The target is the bacterial candidate response regulator CheY: MLKPILLVEDDKRDLELTLVALERSKLSNEVIVVRDGAQALDYLNREGDFRAREEGNPAVILLDLKLPKVNGLEVLQQVRSSTQLRSIPVVMLTSSQEESDVVKSYELGVNAYVVKPVEFKQFVAAIADLGIFWAVLNEPPPGSMKAMRRYE

The starting minibinder was: SKKKKLKKLRKKFKKLAKEAKKSDDLKDTAKALEKLADKQLQAFLDGESDFEESYKFMQKIYELLDMIYNQ

All structures and binding outcomes here were computed, not measured.

Round 1 changed phenylalanine 57 to tyrosine in the binder's third helix. The starting design had no reliable placement on the target, so Phe57 had no contacts to assign. Binding probably improved, and the variant became the running best. Tyr57 lay against target Arg13 and Leu17 and hydrogen-bonded to Glu16. The added hydroxyl likely gave the ring a polar anchor at the edge of a hydrophobic patch.

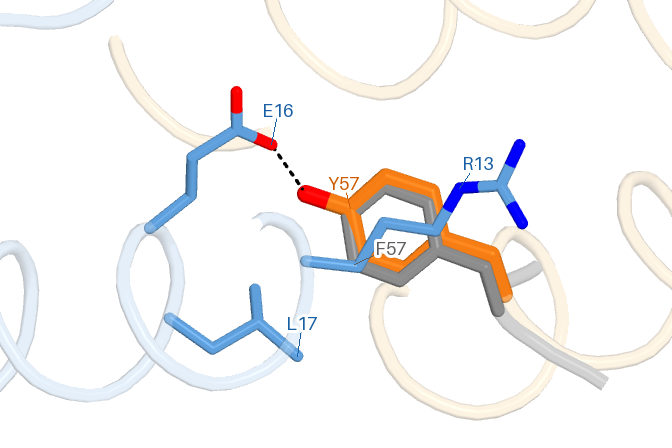
Phenylalanine 57 to tyrosine, with the old side chain gray, the new one orange, and target Arg13, Glu16 and Leu17 blue. In every panel, a dashed line is a polar contact in that particular model; only those that persist from model to model count as bonds in the text.

Round 2 tried tyrosine 57 to arginine and lysine 60 to tyrosine. Near the Tyr57 site, binder Lys60 had formed a salt bridge with target Asp14 and leaned on Leu17. The resulting interface was plausibly less stable, and the running best stood. No dependable binding mode emerged, perhaps because the salt bridge was gone and a positive charge now faced target Arg13.

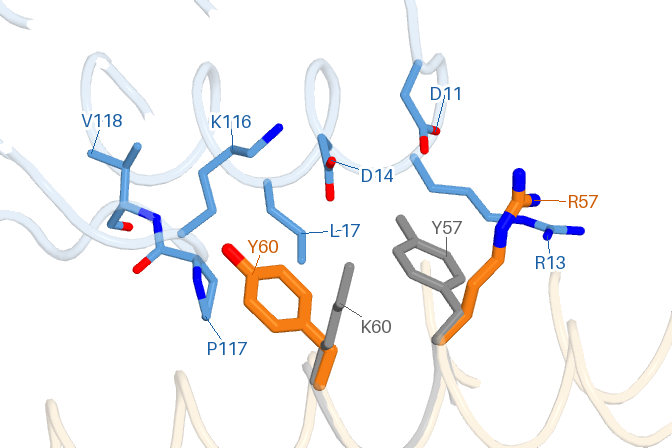
Tyrosine 57 to arginine and lysine 60 to tyrosine, overlaid on the earlier pose by target Arg13, Asp14 and Leu17.

Round 3 combined aspartate 28 to leucine, lysine 35 to glutamine, serine 49 to proline and lysine 60 to arginine. In the binder, Asp28 had no steady partner, Lys35 grazed target Glu152, Ser49 hydrogen-bonded to target Arg13, and Lys60 paired with target Asp14. The edited binder was predicted to bind far less strongly and was dropped. Its placement was uncertain. Proline removed a hydroxyl and may have distorted the loop, though its effect was not isolated.

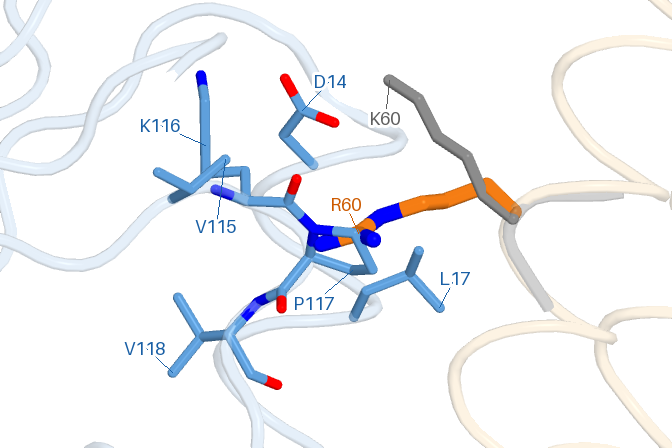
Lysine 60 to arginine, overlaid on the earlier pose by target Asp14 and Leu17.

Round 4 paired aspartate 28 to tyrosine with leucine 64 to asparagine. Of the two, only Leu64 had steady contacts, resting on target Leu17 and Glu119. Binding probably deteriorated sharply, and neither mutation was kept. The variant found no clear position, plausibly because polar asparagine made a poor cover for the target's leucine.

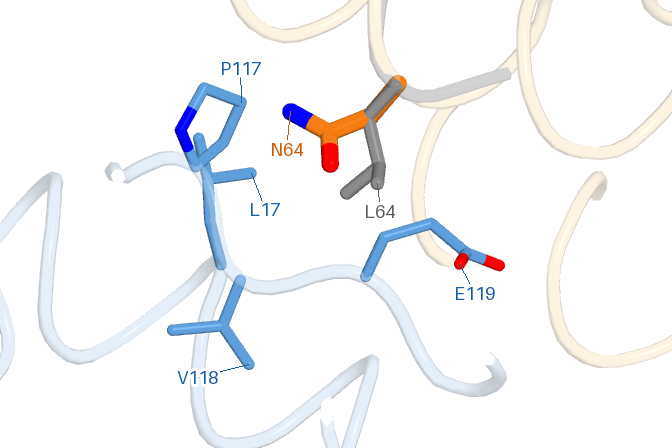
Leucine 64 to asparagine, overlaid on the earlier pose by target Leu17 and Glu119.

Round 5 changed leucine 36 to alanine and serine 49 to asparagine. From the binder's second helix, Leu36 had pressed against target Glu16, while Ser49 in the loop bonded to target Arg13. The interface was plausibly much less stable, so the pair was discarded. New contacts could not be assigned, but alanine may have left a gap, and asparagine may have misplaced the hydrogen bond.

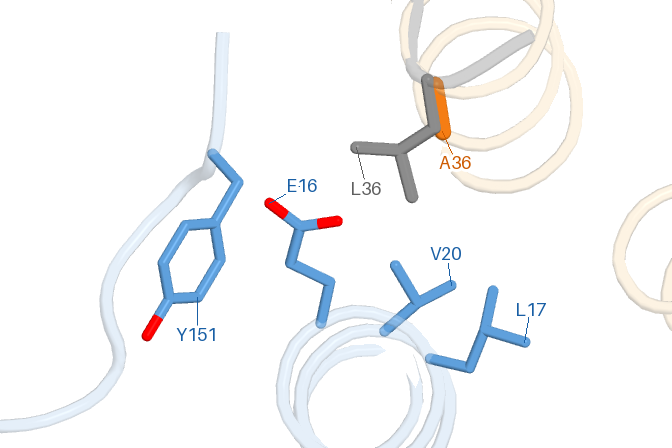
Leucine 36 to alanine, overlaid on the earlier pose by target Glu16, Leu17 and Val20.

Round 6 changed leucine 26 to phenylalanine in the second helix, where the leucine had only brushed target Arg24. This binder was expected to bind less strongly, and leucine stayed. The complex became uncertain, which so marginal a contact did not explain.

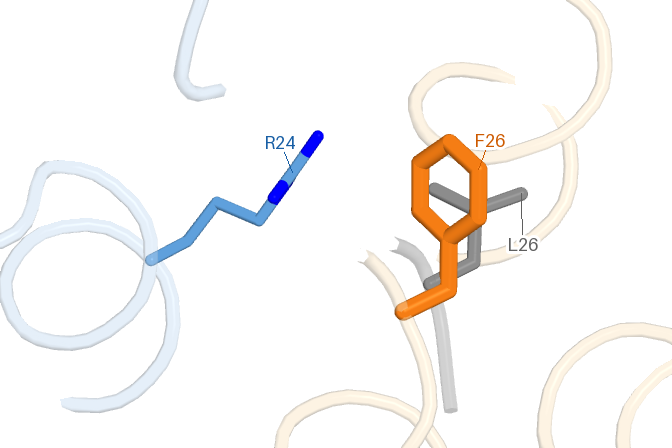
Leucine 26 to phenylalanine beside target Arg24.

Round 7 tried aspartate 25 to asparagine, alanine 32 to glutamate, lysine 39 to isoleucine and glutamine 71 to isoleucine. Binder Asp25 had held target Arg24 by a salt bridge and a backbone hydrogen bond. Ala32 skimmed target Val20, Lys39 sat near the target's like-charged Lys12, and Gln71 bonded to target Glu119 and touched Lys121. Binding probably deteriorated greatly, and nothing was carried forward. With no trustworthy arrangement to inspect, one guess is that losing the Asp25 charge outweighed any relief of lysine repulsion.

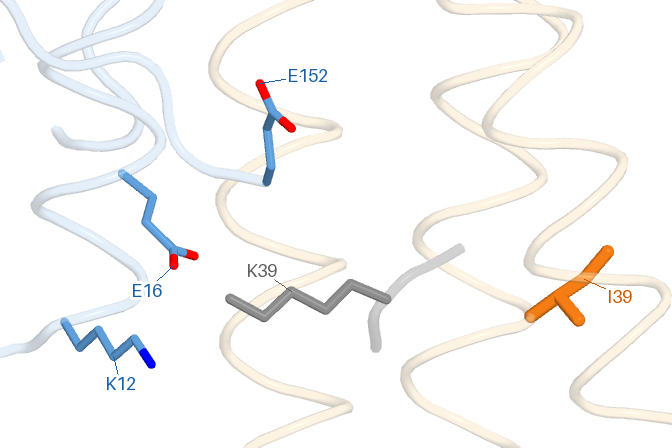
Lysine 39 to isoleucine, overlaid on the earlier pose by target Lys12, Glu16 and Glu152.

Round 8 brought threonine 29 to tyrosine, glutamate 53 to tryptophan, leucine 64 to tyrosine and glutamine 71 to aspartate. Thr29 had touched target Arg24, Glu53 had a salt bridge with target Arg13, and the other two both met target Glu119. The interface was plausibly far less stable, and the set was rejected. No convincing complex formed. The large rings may have crowded the surface, while aspartate risked repelling target Glu119.

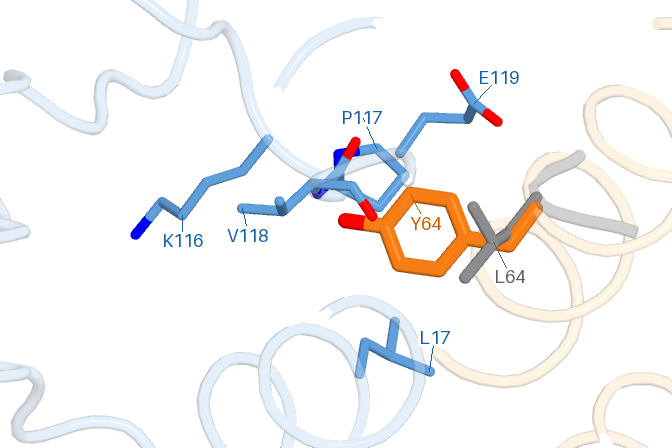
Leucine 64 to tyrosine, overlaid on the earlier pose by target Leu17, Pro117 and Glu119.

Round 9 combined serine 49 to tryptophan, glutamate 53 to aspartate, tyrosine 57 to aspartate and methionine 67 to lysine. The first three positions had all engaged target Arg13, and Met67 had rested on target Glu119. The variant was predicted to bind much less strongly and was set aside. Its contacts were unresolved, though reshaping so much around target Arg13 was a likely cost.

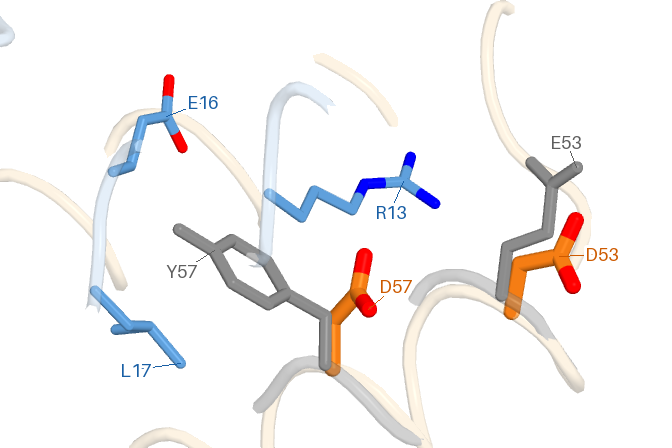
Tyrosine 57 to aspartate and glutamate 53 to aspartate, overlaid on the earlier pose by target Arg13, Glu16 and Leu17.

Round 10 tested glutamine 40 to glutamate, glutamate 53 to leucine, tyrosine 55 to leucine and tyrosine 57 to arginine. Target Arg13 had been hydrogen-bonded by binder Gln40, charge-paired by Glu53 and covered by Tyr57; binder Tyr55 had no lasting contact. Binding probably deteriorated severely, leaving the running best unchanged. The binder could not be placed reliably, perhaps because removing an established salt bridge and adding arginine beside target Arg13 outweighed the new acid.

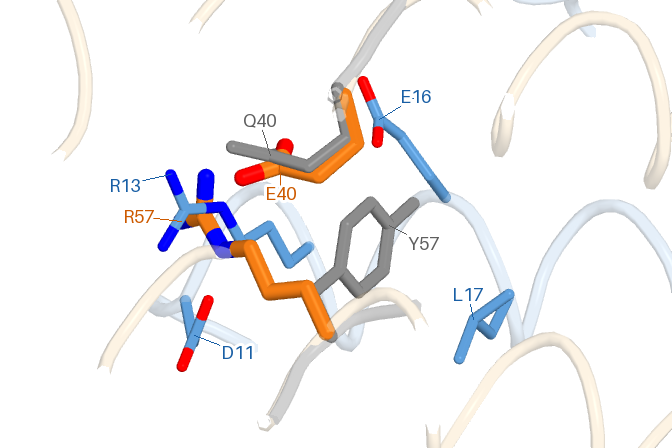
Tyrosine 57 to arginine and glutamine 40 to glutamate, overlaid on the earlier pose by target Arg13, Glu16 and Leu17.

Round 11 changed alanine 32 to serine, glutamate 53 to leucine, tyrosine 57 to arginine and leucine 64 to tyrosine. Ala32 had lightly touched target Val20, and the others had spanned target Arg13, Leu17 and Glu119. The interface was plausibly much less stable, and none was retained. The binding mode was unclear, likely because charge pairing and hydrophobic fit were disturbed together.

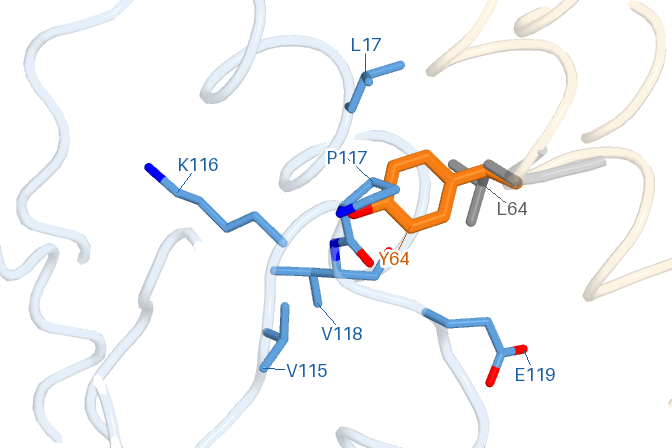
Leucine 64 to tyrosine, overlaid on the earlier pose by target Leu17, Val118 and Glu119.

Round 12 changed isoleucine 61 to arginine in the third helix, where isoleucine had just reached target Leu17. The binder was expected to bind far less strongly, so isoleucine remained. No settled complex appeared. A long, charged side chain may have suited neither this hydrophobic patch nor the binder's own packing.

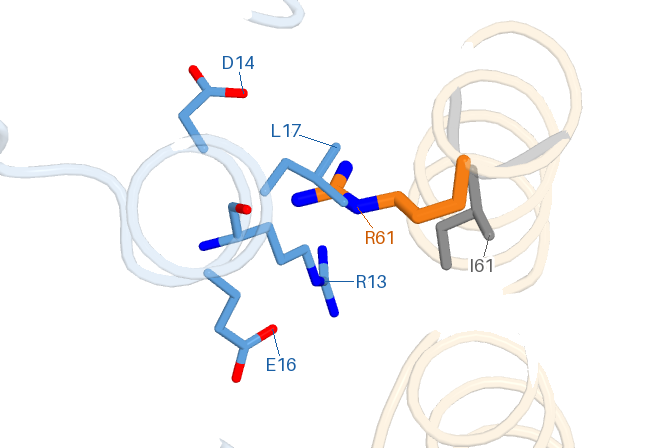
Isoleucine 61 to arginine, overlaid on the earlier pose by target Arg13 and Leu17.

Round 13 tried tyrosine 57 to glutamine alone, at the position that covered target Arg13 and Leu17 and bonded to Glu16. Binding probably deteriorated a great deal, and tyrosine was kept. The variant lacked a clear placement. Since glutamine offered hydrogen bonding without a ring, and phenylalanine a ring without a hydroxyl, the site seemed to prefer having both.

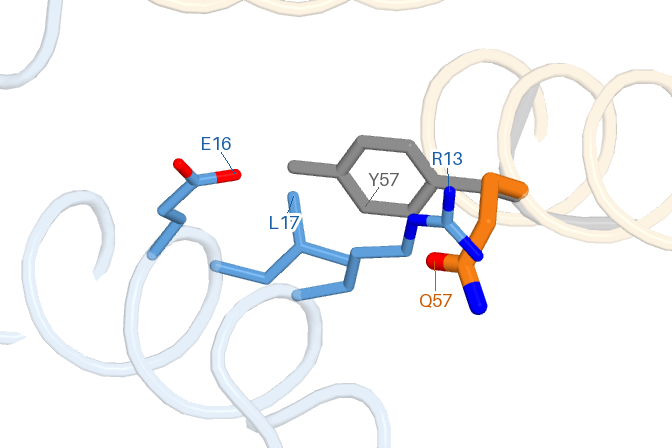
Tyrosine 57 to glutamine, overlaid on the earlier pose by target Arg13, Glu16 and Leu17.

Round 14 combined lysine 18 to glutamate, serine 23 to aspartate, alanine 43 to tyrosine and isoleucine 68 to leucine. Only Ile68 had consistently met the target, at Arg24 and Glu119. The interface was plausibly far less stable, and the set was dropped. No reliable new contacts emerged, and the old ones did little to explain the loss.

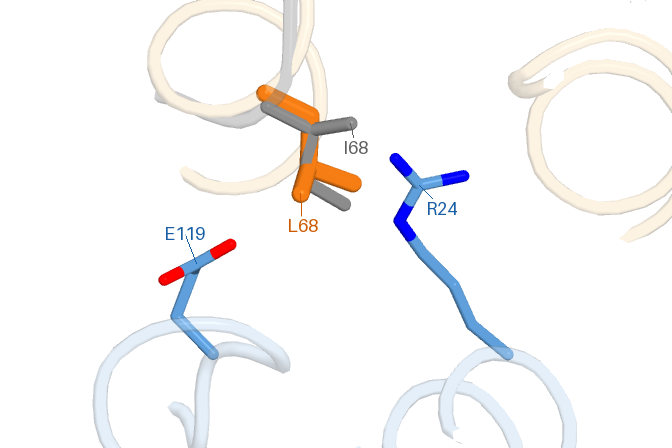
Isoleucine 68 to leucine, overlaid on the earlier pose by target Arg24 and Glu119.

Round 15 paired alanine 32 to lysine with glutamine 40 to glutamate, both in the second helix. Ala32 had grazed target Val20, and Gln40 had hydrogen-bonded to target Arg13. This binder was predicted to bind far more strongly and became the running best. Lys32 lay along target Val20 and formed a salt bridge with Glu23, while Glu40 formed one with target Arg13. Elsewhere, binder Thr29 gained a hydrogen bond to target Arg24, and Ile61 settled against target Leu17. Binder Lys39 no longer sat near target Lys12, and Tyr57 lost its bond to target Glu16, suggesting that bond was dispensable here. Matching charges at separate points along the target helix likely drove the gain, though neither mutation was tested alone.

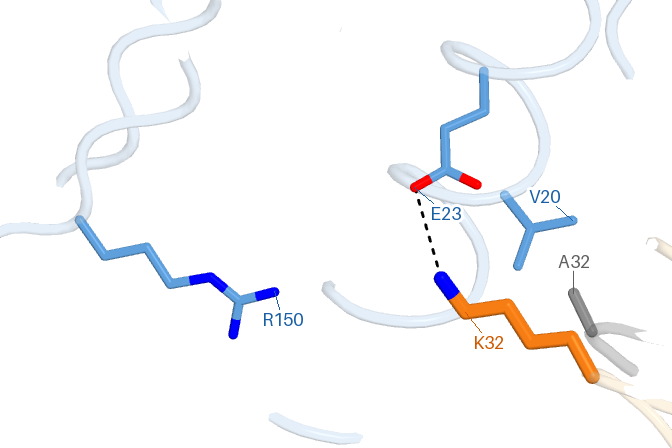
Alanine 32 to lysine beside target Val20 and Glu23.

Round 16 changed tyrosine 57 to aspartate and glutamine 71 to glutamate. Tyr57 had still covered target Arg13 and Leu17, and Gln71 had touched target Lys121. Binding probably deteriorated steeply, and both mutations were discarded. The placement became uncertain even though each acid had a potential positive partner, plausibly because aspartate could not replace the ring's broad surface.

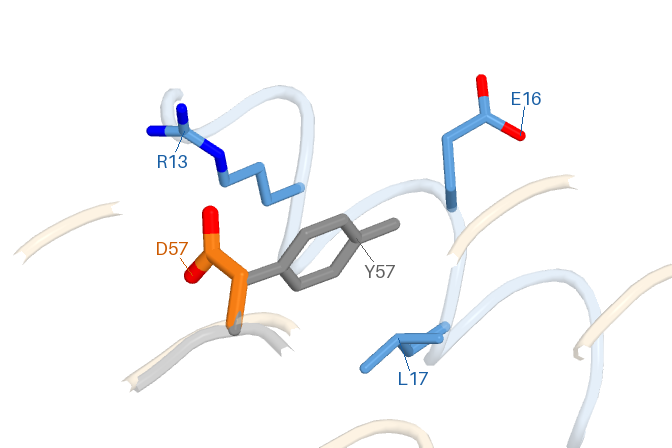
Tyrosine 57 to aspartate, overlaid on the earlier pose by target Arg13, Glu16 and Leu17.

Round 17 altered the third helix with glutamate 63 to aspartate, leucine 64 to methionine, methionine 67 to lysine and isoleucine 68 to leucine. Glu63 had skimmed target Pro117, Leu64 had rested on target Leu17 and Glu119, Met67 on target Glu119, and Ile68 on target Arg24. The interface was plausibly more stable, and all four entered the running best. Lys67 kept the contact with target Glu119 and added a salt bridge, Met64 covered target Leu17, Leu68 stayed against target Arg24, and Asp63 had no steady partner. Binder Lys60 gained packing against target Leu17 as Ile61 lost it, and binder Thr29 let go of target Arg24. The new charge pair was a likely contributor, although the mutations were not separated.

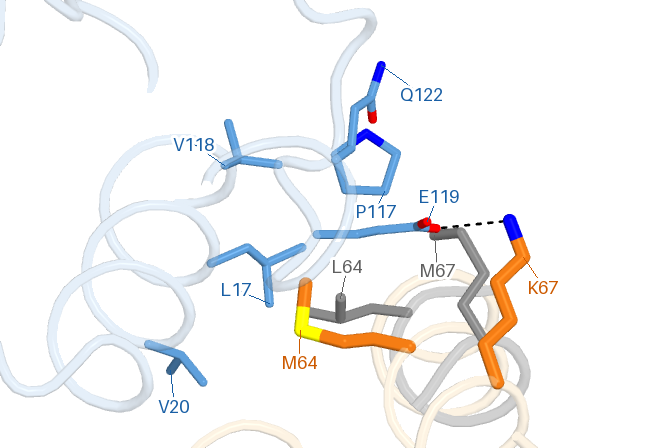
Leucine 64 to methionine and methionine 67 to lysine beside target Leu17 and Glu119.

Round 18 tried leucine 26 to glutamine, lysine 32 to isoleucine, leucine 33 to valine and leucine 68 to aspartate. Leu26 had brushed target Arg24, Lys32 had paired with target Glu23, Leu33 had covered target Val20, and Leu68 had leaned on target Arg24. The binder was expected to bind much less strongly, and the running best stood. No credible complex remained, perhaps because a salt bridge vanished while hydrophobic packing shrank.

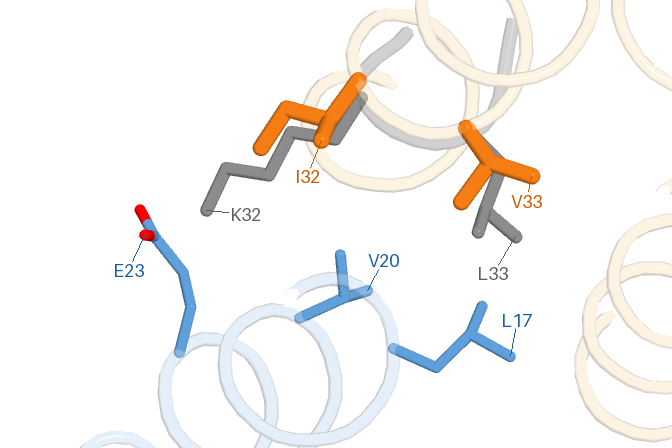
Lysine 32 to isoleucine and leucine 33 to valine beside target Leu17, Val20 and Glu23.

The best design overall came from round 17, carrying Lys32, Glu40, Tyr57, Asp63, Met64, Lys67 and Leu68. It had a confidently modelled interface and was predicted to bind far better than the start. Its sequence was: SKKKKLKKLRKKFKKLAKEAKKSDDLKDTAKKLEKLADKELQAFLDGESDFEESYKYMQKIYDMLDKLYNQ

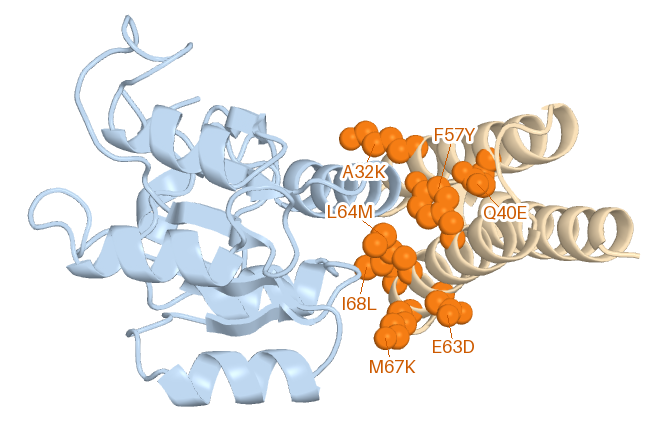
The final complex, with the target pale blue, the binder pale orange and side chains that differ from the start as orange spheres.

The predictions favored covering the target's hydrophobic Leu17 and Val20 and matching the charges around them. On the binder, that meant tyrosine at 57, methionine or leucine at 64, and leucine at 33, with aliphatic side chains at 36 and 68 against target Glu16 and Arg24. Target Arg13 was best served by binder Glu40, Glu53 and Ser49, and target Arg24 by binder Asp25. Binder lysines at 32, 60 and 67 paired with target Glu23, Asp14 and Glu119, respectively.

Single mutations argued against glutamine or phenylalanine at binder position 57, arginine at 61 and phenylalanine at 26. Less directly, combined mutations argued against charged residues at 57, asparagine or tyrosine at 64, and giving up established salt bridges. That evidence needs care, because Glu40, Lys67 and Leu68 each appeared in a rejected set before ending up in the design the predictions favored most.